Substitutions at the interface of a nanobody and a metal uptake regulator

The target is an Fe2+/Zn2+ uptake regulation protein from Thermoanaerobacteraceae, possibly just one domain of it. Its binding site is largely helical, with adjoining loops, and mixes hydrophobic and polar side chains. The binder is a 118-residue nanobody, numbered sequentially rather than by an antibody scheme.

Target sequence: MRKQEAIKKLKDHNYKLTPQRELILDIMLNQQGYLSVREIYEKVKEVFPQISIDTVYRNLSLLKNINILNETTIGNNIMYVMQKEIHNHTMKCLKCGKIFELNICPLELWINQIKDFEIVDHKIEIVGYCKDCRANKN

Starting nanobody: QVQLQESGGGLVQAGGSLRLSCAASGTISRIFMTGWYRQAPGKERELVAGITSSGLLNYADSVKSRFTISRDNAKNTVYLQMNSLKPEDTAVYYCAALDRDTFRWDYWGQGTQVTVSS

Folding the sequences together gives this model.
Amino acid sequence: MRKQEAIKKLKDHNYKLTPQRELILDIMLNQQGYLSVREIYEKVKEVFPQISIDTVYRNLSLLKNINILNETTIGNNIMYVMQKEIHNHTMKCLKCGKIFELNICPLELWINQIKDFEIVDHKIEIVGYCKDCRANKN
Amino acid sequence: QVQLQESGGGLVQAGGSLRLSCAASGTISRIFMTGWYRQAPGKERELVAGITSSGLLNYADSVKSRFTISRDNAKNTVYLQMNSLKPEDTAVYYCAALDRDTFRWDYWGQGTQVTVSS
């Protein structure tokens, strides 16, 4: 998702673009892969020293609820990434958190078996270990 | 590389005004946010005001309503208008720029002295 599209989504849901929200968007747009709440907080705190981690989490949750961000759990950590507008699925490395694209929808393998039902949306999460992390899984 | 050059500091009576300028040159596209820090003797630097890439403004509570940050994109220059100055505003004021890849204040000007006499 591009920055202007994210700003439009905020406005369409009657939310303001605040300096803190703009910074969070730019962090997420410029950083590849998933970031934890803590990682995002440390970057935001560098710019806005008096911000609380709760404020950062509330903004991340808001952005996830309006589909600007995607939320998941990797290990014991809540993680965030920019939502993709193209319907592609991703694979997450459980160790390093890197995102790898799957350029095929797994639902397409079974779509001919689904009858008398209008599919509007689906969610598929694929997790594992990338080649670099497979060697250090233990 | 980004270079920042401040100007406009000086001596002023309490209640007076000053306007600081920060001219940016070099790889301007590296800049995500420009801000003003100040450092009084024996104190840590504090962020006074900032302007984001989209033009949103942020102020420290101590200067809110008295200071105004603005930007002239044609000149790559950020201004800090300081009104109703108080002796506690006496400090070296630094222009700083946040790098869009590191999200750290990687670029700093030389600083300009602001002295507010009582």

All structures and binding effects here are computational predictions, not experimental measurements. Each round modifies the best design so far, called the template, and is compared with it. Substitutions always refer to the binder.

Swapped into the starting template, p.Asn58His/p.Phe103Leu is predicted to impair binding. Asn58 in CDR2 originally rests on the target's Pro19 and Phe48, while Phe103 in CDR3 covers target Leu23, Asp26, Ile27 and Asn30. The variant cannot be placed reliably. Leucine may cover that helical patch less well, but this round cannot separate the two changes.

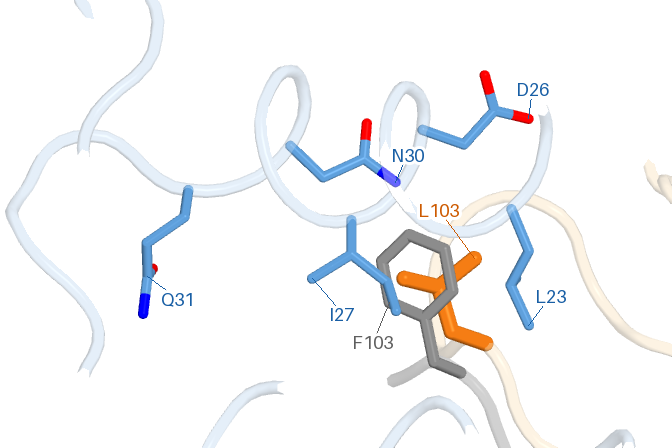
Binder p.Phe103Leu beside target Leu23, Asp26, Ile27 and Asn30, with the old side chain gray, the new one orange and target residues blue. Throughout, dashed lines are the polar contacts of just the one model drawn; only those that persist from model to model count as bonds in the text.

The p.Thr52His/p.Phe103Ile variant is modelled as strongly affinity-reducing. Thr52 in CDR2 lies against target Pro19 and Glu22 and hydrogen-bonds to the latter. No dependable binding geometry emerges. Histidine could crowd this spot, isoleucine could be a poor stand-in for the flat ring, or both.

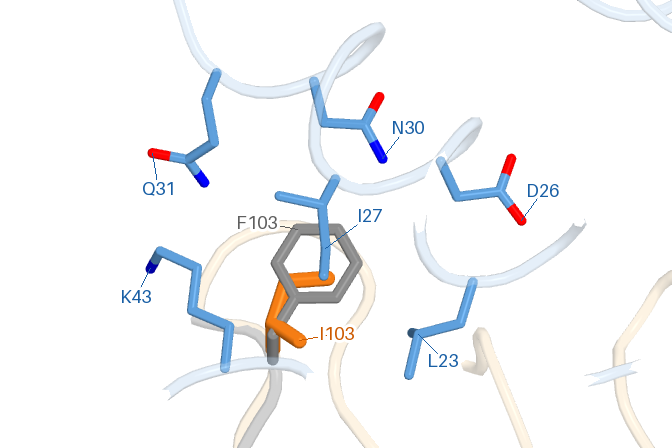
Binder p.Phe103Ile, laid onto the template's pose, near target Leu23, Asp26, Ile27 and Asn30.

Relative to the template, p.Ser54Ile/p.Asp101His seems to leave predicted complex formation unaffected. Ser54 in CDR2 hydrogen-bonds to target Glu22 through both side chain and backbone, whereas isoleucine only packs against it. CDR3 position 101 shifts from grazing target Gln31 to grazing Asn30. Binder Arg100 gains a salt bridge to target Asp26 but approaches the like-charged Lys3, so gains and losses may cancel. The template stays.

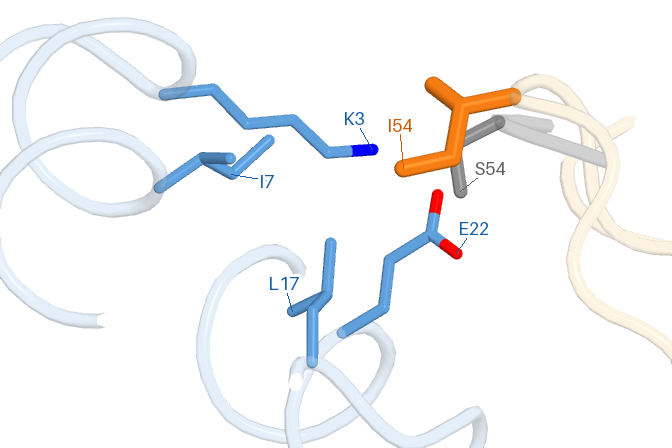
Binder p.Ser54Ile among target Lys3, Leu17 and Glu22.

With p.Leu56Lys/p.Thr102Trp, the prediction is a binder likely looser than the template. Leu56 in CDR2 sits on the target loop residues Leu17 and Thr18 and on Pro19, while Thr102 in CDR3 only brushes target Lys43. The variant's placement is too uncertain to show whether the new charge or the new bulk is responsible.

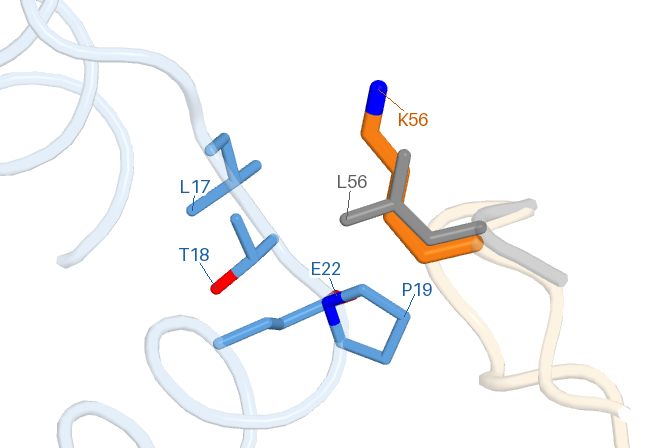
Binder p.Leu56Lys, superposed on the template's pose, near target Leu17, Thr18 and Pro19.

Introducing p.Asn58His/p.Arg100Lys greatly boosts predicted binding, and this becomes the template. His58 keeps the packing on target Pro19 and Phe48 and adds a hydrogen bond to Gln20, plausibly because its ring offers both a flat face and polar nitrogens. Lys100 in CDR3 gives up arginine's faint contact with target Asn30. Binder Leu47, in the framework, now meets target Pro49, and Trp105 bonds to the backbone of target Val47. Neither substitution is isolated, but the result suggests that Leu103 was the liability in the first round.

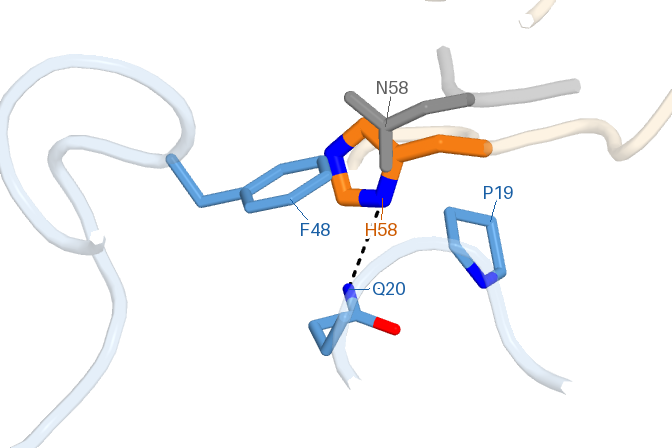
Binder p.Asn58His with target Pro19, Gln20 and Phe48.

In the model, p.Asp101Tyr/p.Arg104Ala is a strongly affinity-reducing change. These CDR3 residues only skim target Asn30 and Glu46, respectively, yet the variant finds no convincing position. Such light contacts do not explain the loss; loop shape or charge may be involved.

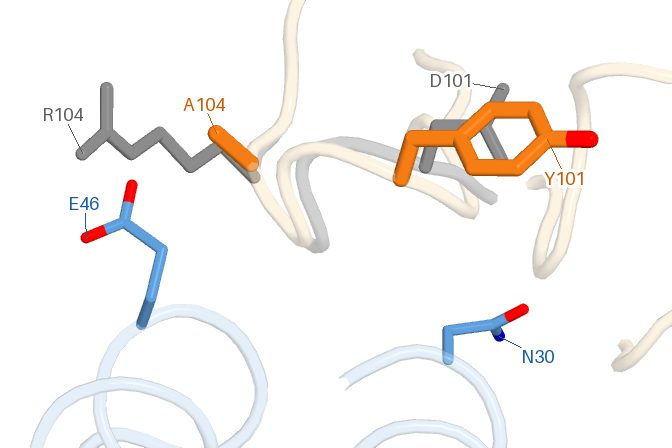
Binder p.Asp101Tyr/p.Arg104Ala near target Asn30 and Glu46.

Compared with the template, p.Phe32Ile/p.Leu56Arg appears to favor the modelled complex, and both changes are kept. Phe32 in CDR1 packs on target Glu22, Leu23 and Asp26; isoleucine just reaches the latter two. Arg56 lies along target Leu17, Thr18 and Pro19, gaining Thr18 but leaving Glu22. Binder Thr52 settles onto target Pro19 and Glu22, and Ser53 bonds to target Lys3, although binder Trp105 loses its bonds to the target backbone and Leu47 its packing. A better seating of CDR2 may outweigh those losses.

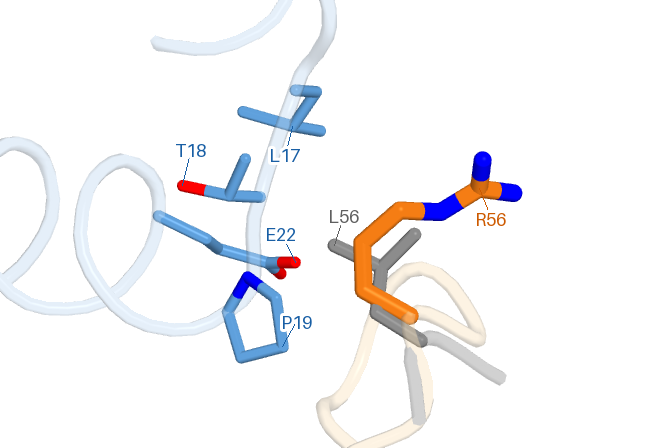
Binder p.Leu56Arg beside target Leu17, Thr18, Pro19 and Glu22.

For p.Leu57Arg/p.Leu98Ala, computed binding is likely on par with the template, which is retained. CDR2 position 57 hardly reaches target Pro19 with either side chain. In CDR3, alanine surrenders most of Leu98's packing on target Val47, but binder Trp105 regains its bonds to the backbone of target Glu46 and Val47, perhaps in compensation.

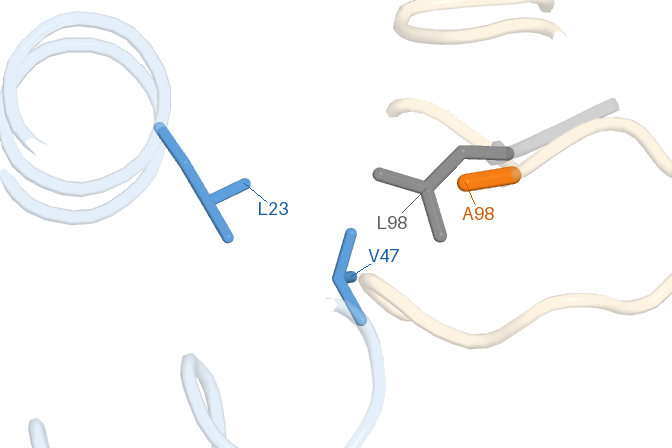
Binder p.Leu98Ala near target Leu23 and Val47.

On its own, p.Ser54Lys severely impairs predicted binding. It removes the hydroxyl that bonds to target Glu22, and no trustworthy arrangement results. Since isoleucine was tolerated in an earlier pair, losing the hydroxyl is probably not the whole cause. A long, positive side chain may fit badly near target Lys3.

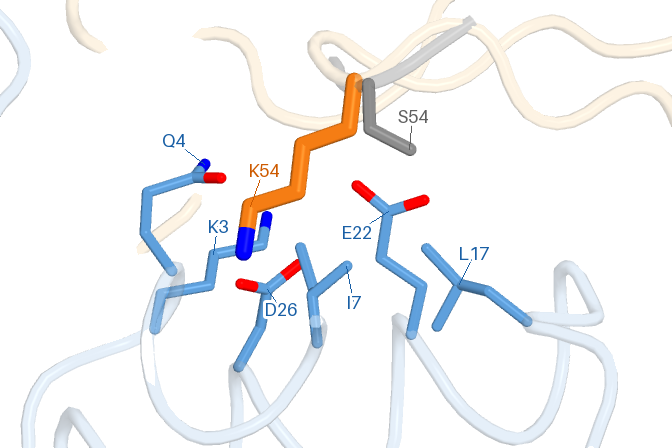
Binder p.Ser54Lys, overlaid on the template's pose, among target Lys3, Leu17 and Glu22.

The p.Arg56Tyr variant is computed to reduce affinity sharply. Tyrosine still packs on target Leu17 and Pro19 but loses Thr18. Leucine at times missed Thr18 too, so the rigid ring's shape may matter more than that contact.

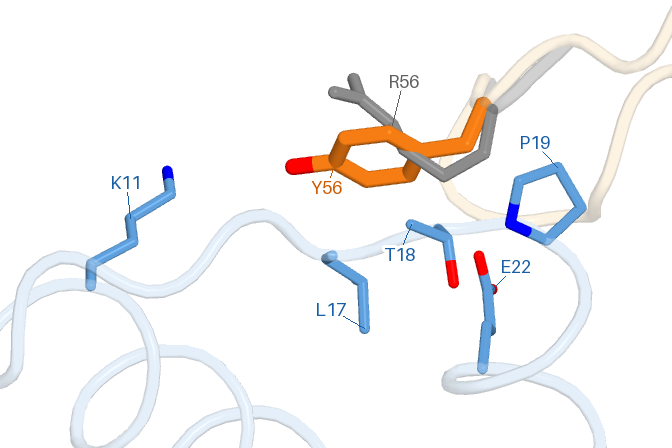
Binder p.Arg56Tyr against target Leu17, Thr18 and Pro19.

Against the template, p.Thr52Asn/p.Arg56Trp seems to strongly disfavor the predicted complex. Asn52 loses threonine's packing and its bond to target Glu22, making only glancing contacts. Trp56 leaves target Leu17 and Thr18 and lies on Pro19, Glu22 and Phe48. Binder Ser53 loses both hydrogen bonds, though Ser54 gains one to target Lys3. Either substitution could be unseating CDR2.

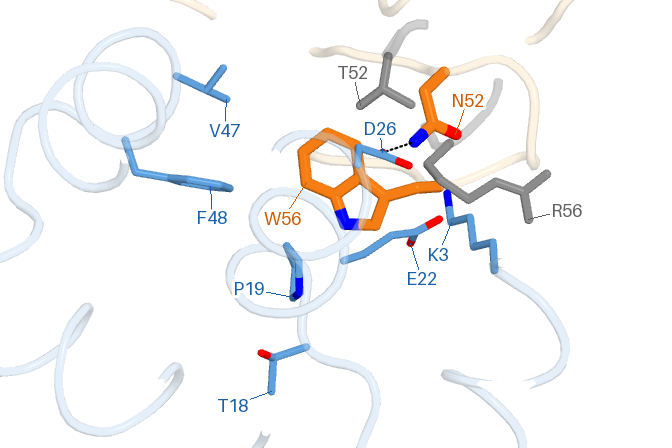
Binder p.Thr52Asn/p.Arg56Trp among target Lys3, Pro19, Glu22 and Phe48.

With p.Leu98Val, the modelled binder is likely tighter, and it becomes the template. Valine keeps the packing on target Val47, while binder Trp105 recovers its bonds to the backbone of target Glu46 and Val47. A shorter side chain presumably makes room for the tryptophan, as alanine did, but without sacrificing the hydrophobic contact.

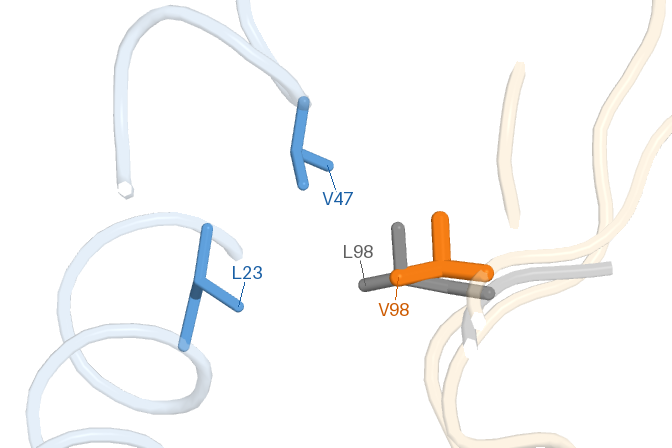
Binder p.Leu98Val near target Leu23 and Val47.

Placed in the new template, p.Phe103Trp markedly impairs computed binding. Tryptophan keeps the contacts with target Asp26, Ile27 and Asn30 and adds Leu23, while binder Arg56 slips off target Thr18. The contacts hardly account for so large a loss, but the bigger ring may shift the whole binder.

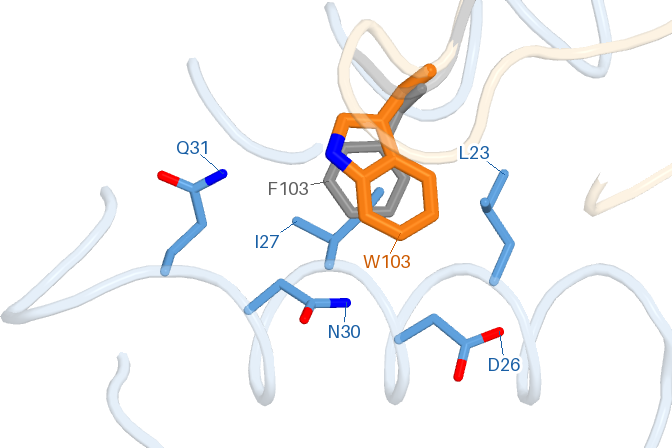
Binder p.Phe103Trp over target Leu23, Asp26, Ile27 and Asn30.

The p.Ile32Pro/p.Ser54Pro variant is predicted to be strongly affinity-reducing. Pro32 loses the light touch on target Leu23 and Asp26. Pro54, with neither a hydroxyl nor a backbone NH, merely packs on target Glu22, and binder Ser53 loses its bonds too. New interactions, including a salt bridge from binder Arg56 to target Glu22, do not compensate. Either proline may distort its loop.

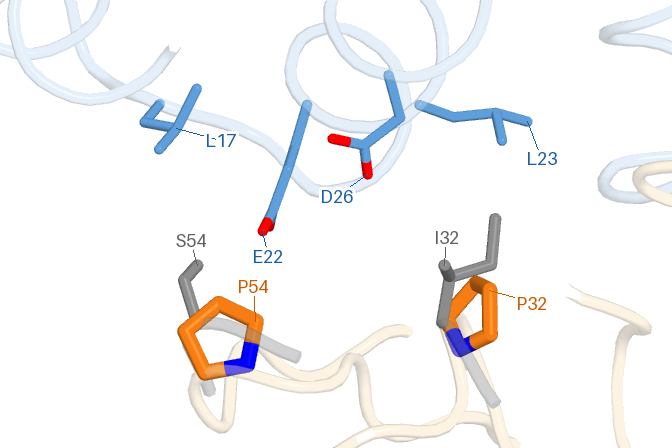
Binder p.Ile32Pro/p.Ser54Pro near target Glu22, Leu23 and Asp26.

Relative to the template, p.Trp105Leu appears to heavily disfavor the computed complex. Trp105 in CDR3 packs on target Val47 and bonds to the backbone of Glu46 and Val47. Leucine has no side-chain donor and only leans on Glu46. Binder Tyr37 picks up a bond to the target Val47 backbone, but this apparently cannot replace the indole.

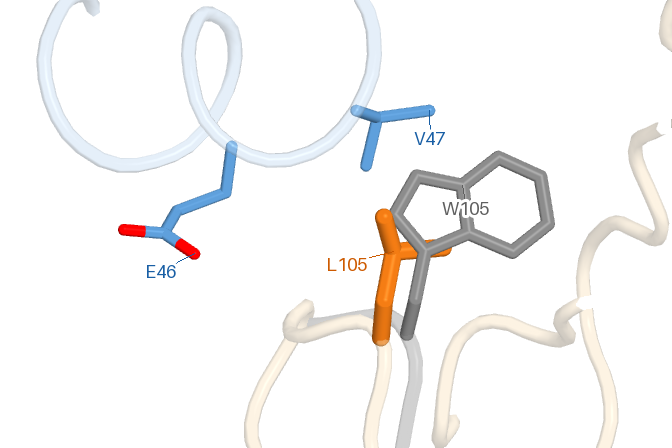
Binder p.Trp105Leu beside target Glu46 and Val47.

For p.Ser53Lys/p.Arg56Leu, predicted binding is about level with the template, which stays. Lys53 in CDR2 makes no lasting contact, forfeiting serine's bonds to target Lys3 and Glu22. Leu56 trades target Thr18 for Glu22, and binder His58 regains its bond to target Gln20. Neither Ser53 nor the charge of Arg56 appears indispensable.

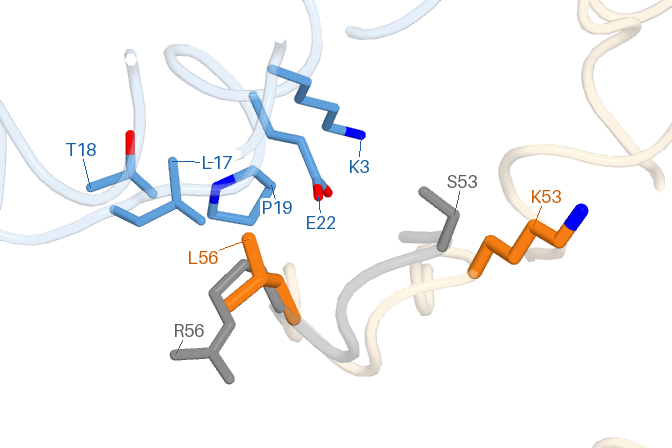
Binder p.Ser53Lys/p.Arg56Leu among target Lys3, Leu17, Pro19 and Glu22.

Swapping in p.Ser54Asn/p.Arg56Gln does not appreciably alter modelled binding, and the template is unchanged. Asn54 preserves both kinds of hydrogen bond to target Glu22 and adds packing there and on Leu17. Gln56 covers target Leu17, Thr18 and Pro19 as arginine does, suggesting that a flexible chain matters more than charge.

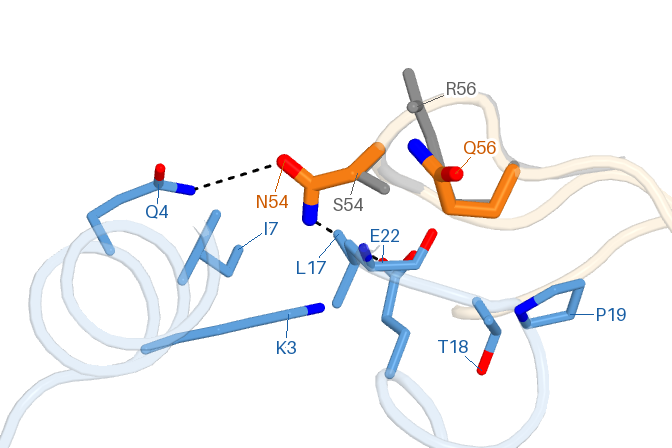
Binder p.Ser54Asn/p.Arg56Gln near target Leu17, Thr18, Pro19 and Glu22.

The p.Val98Ile/p.Trp105Tyr variant is computed to be strongly affinity-reducing. Both new residues pack on target Val47, but Tyr105 makes neither backbone bond, and binder Arg104 leaves target Glu46. This echoes the leucine result at 105, although the larger Ile98 may contribute.

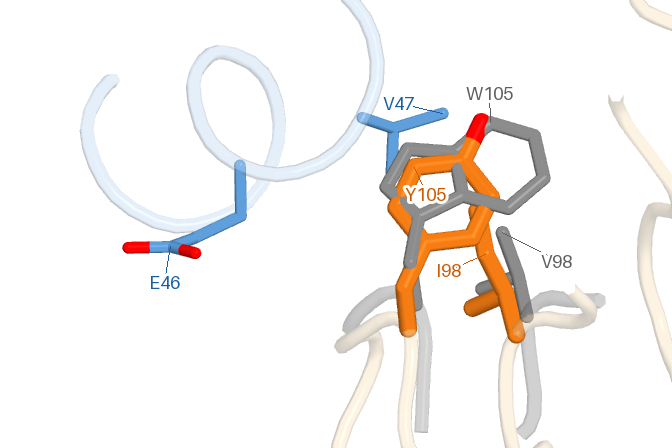
Binder p.Val98Ile/p.Trp105Tyr beside target Glu46 and Val47.

The best design overall carries p.Phe32Ile/p.Leu56Arg/p.Asn58His/p.Leu98Val/p.Arg100Lys. Its interface is modelled with confidence, and its predicted binding is far better than at the start.

Final nanobody: QVQLQESGGGLVQAGGSLRLSCAASGTISRIIMTGWYRQAPGKERELVAGITSSGRLHYADSVKSRFTISRDNAKNTVYLQMNSLKPEDTAVYYCAAVDKDTFRWDYWGQGTQVTVSS

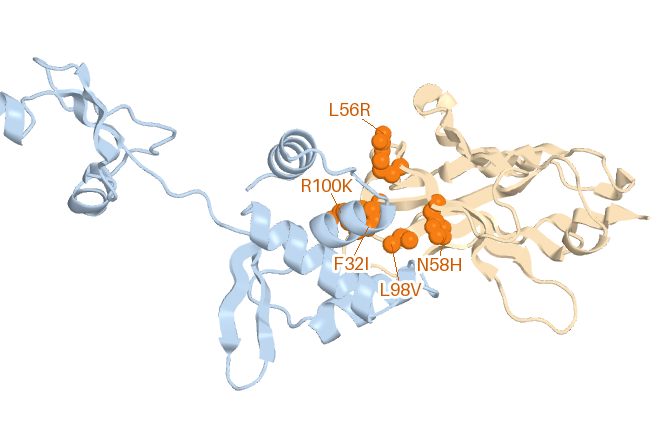
The final complex, with the target pale blue, the binder pale orange and side chains that differ from the start as orange spheres.

For this target, the predictions favor a binder anchored by CDR2 and CDR3. In CDR2, they favor small polar residues around target Glu22: threonine at 52, serine at 53, which is more negotiable, and serine or asparagine at 54. Position 56 suits a nonaromatic chain such as arginine, glutamine or leucine along target Leu17 to Pro19. Histidine at 58, against target Pro19 and Phe48, is supported as part of a pair.

In CDR3, they favor compact valine at 98 against target Val47, phenylalanine at 103 on the helix bearing target Asp26, Ile27 and Asn30, and tryptophan at 105 bonding to the backbone of target Glu46 and Val47. They argue against lysine at 54, aromatic rings at 56 and replacing Phe103 or Trp105. On the weaker evidence of paired substitutions, they also discourage prolines at 32 and 54, larger residues at 52, and changing Asp101 and Arg104 together.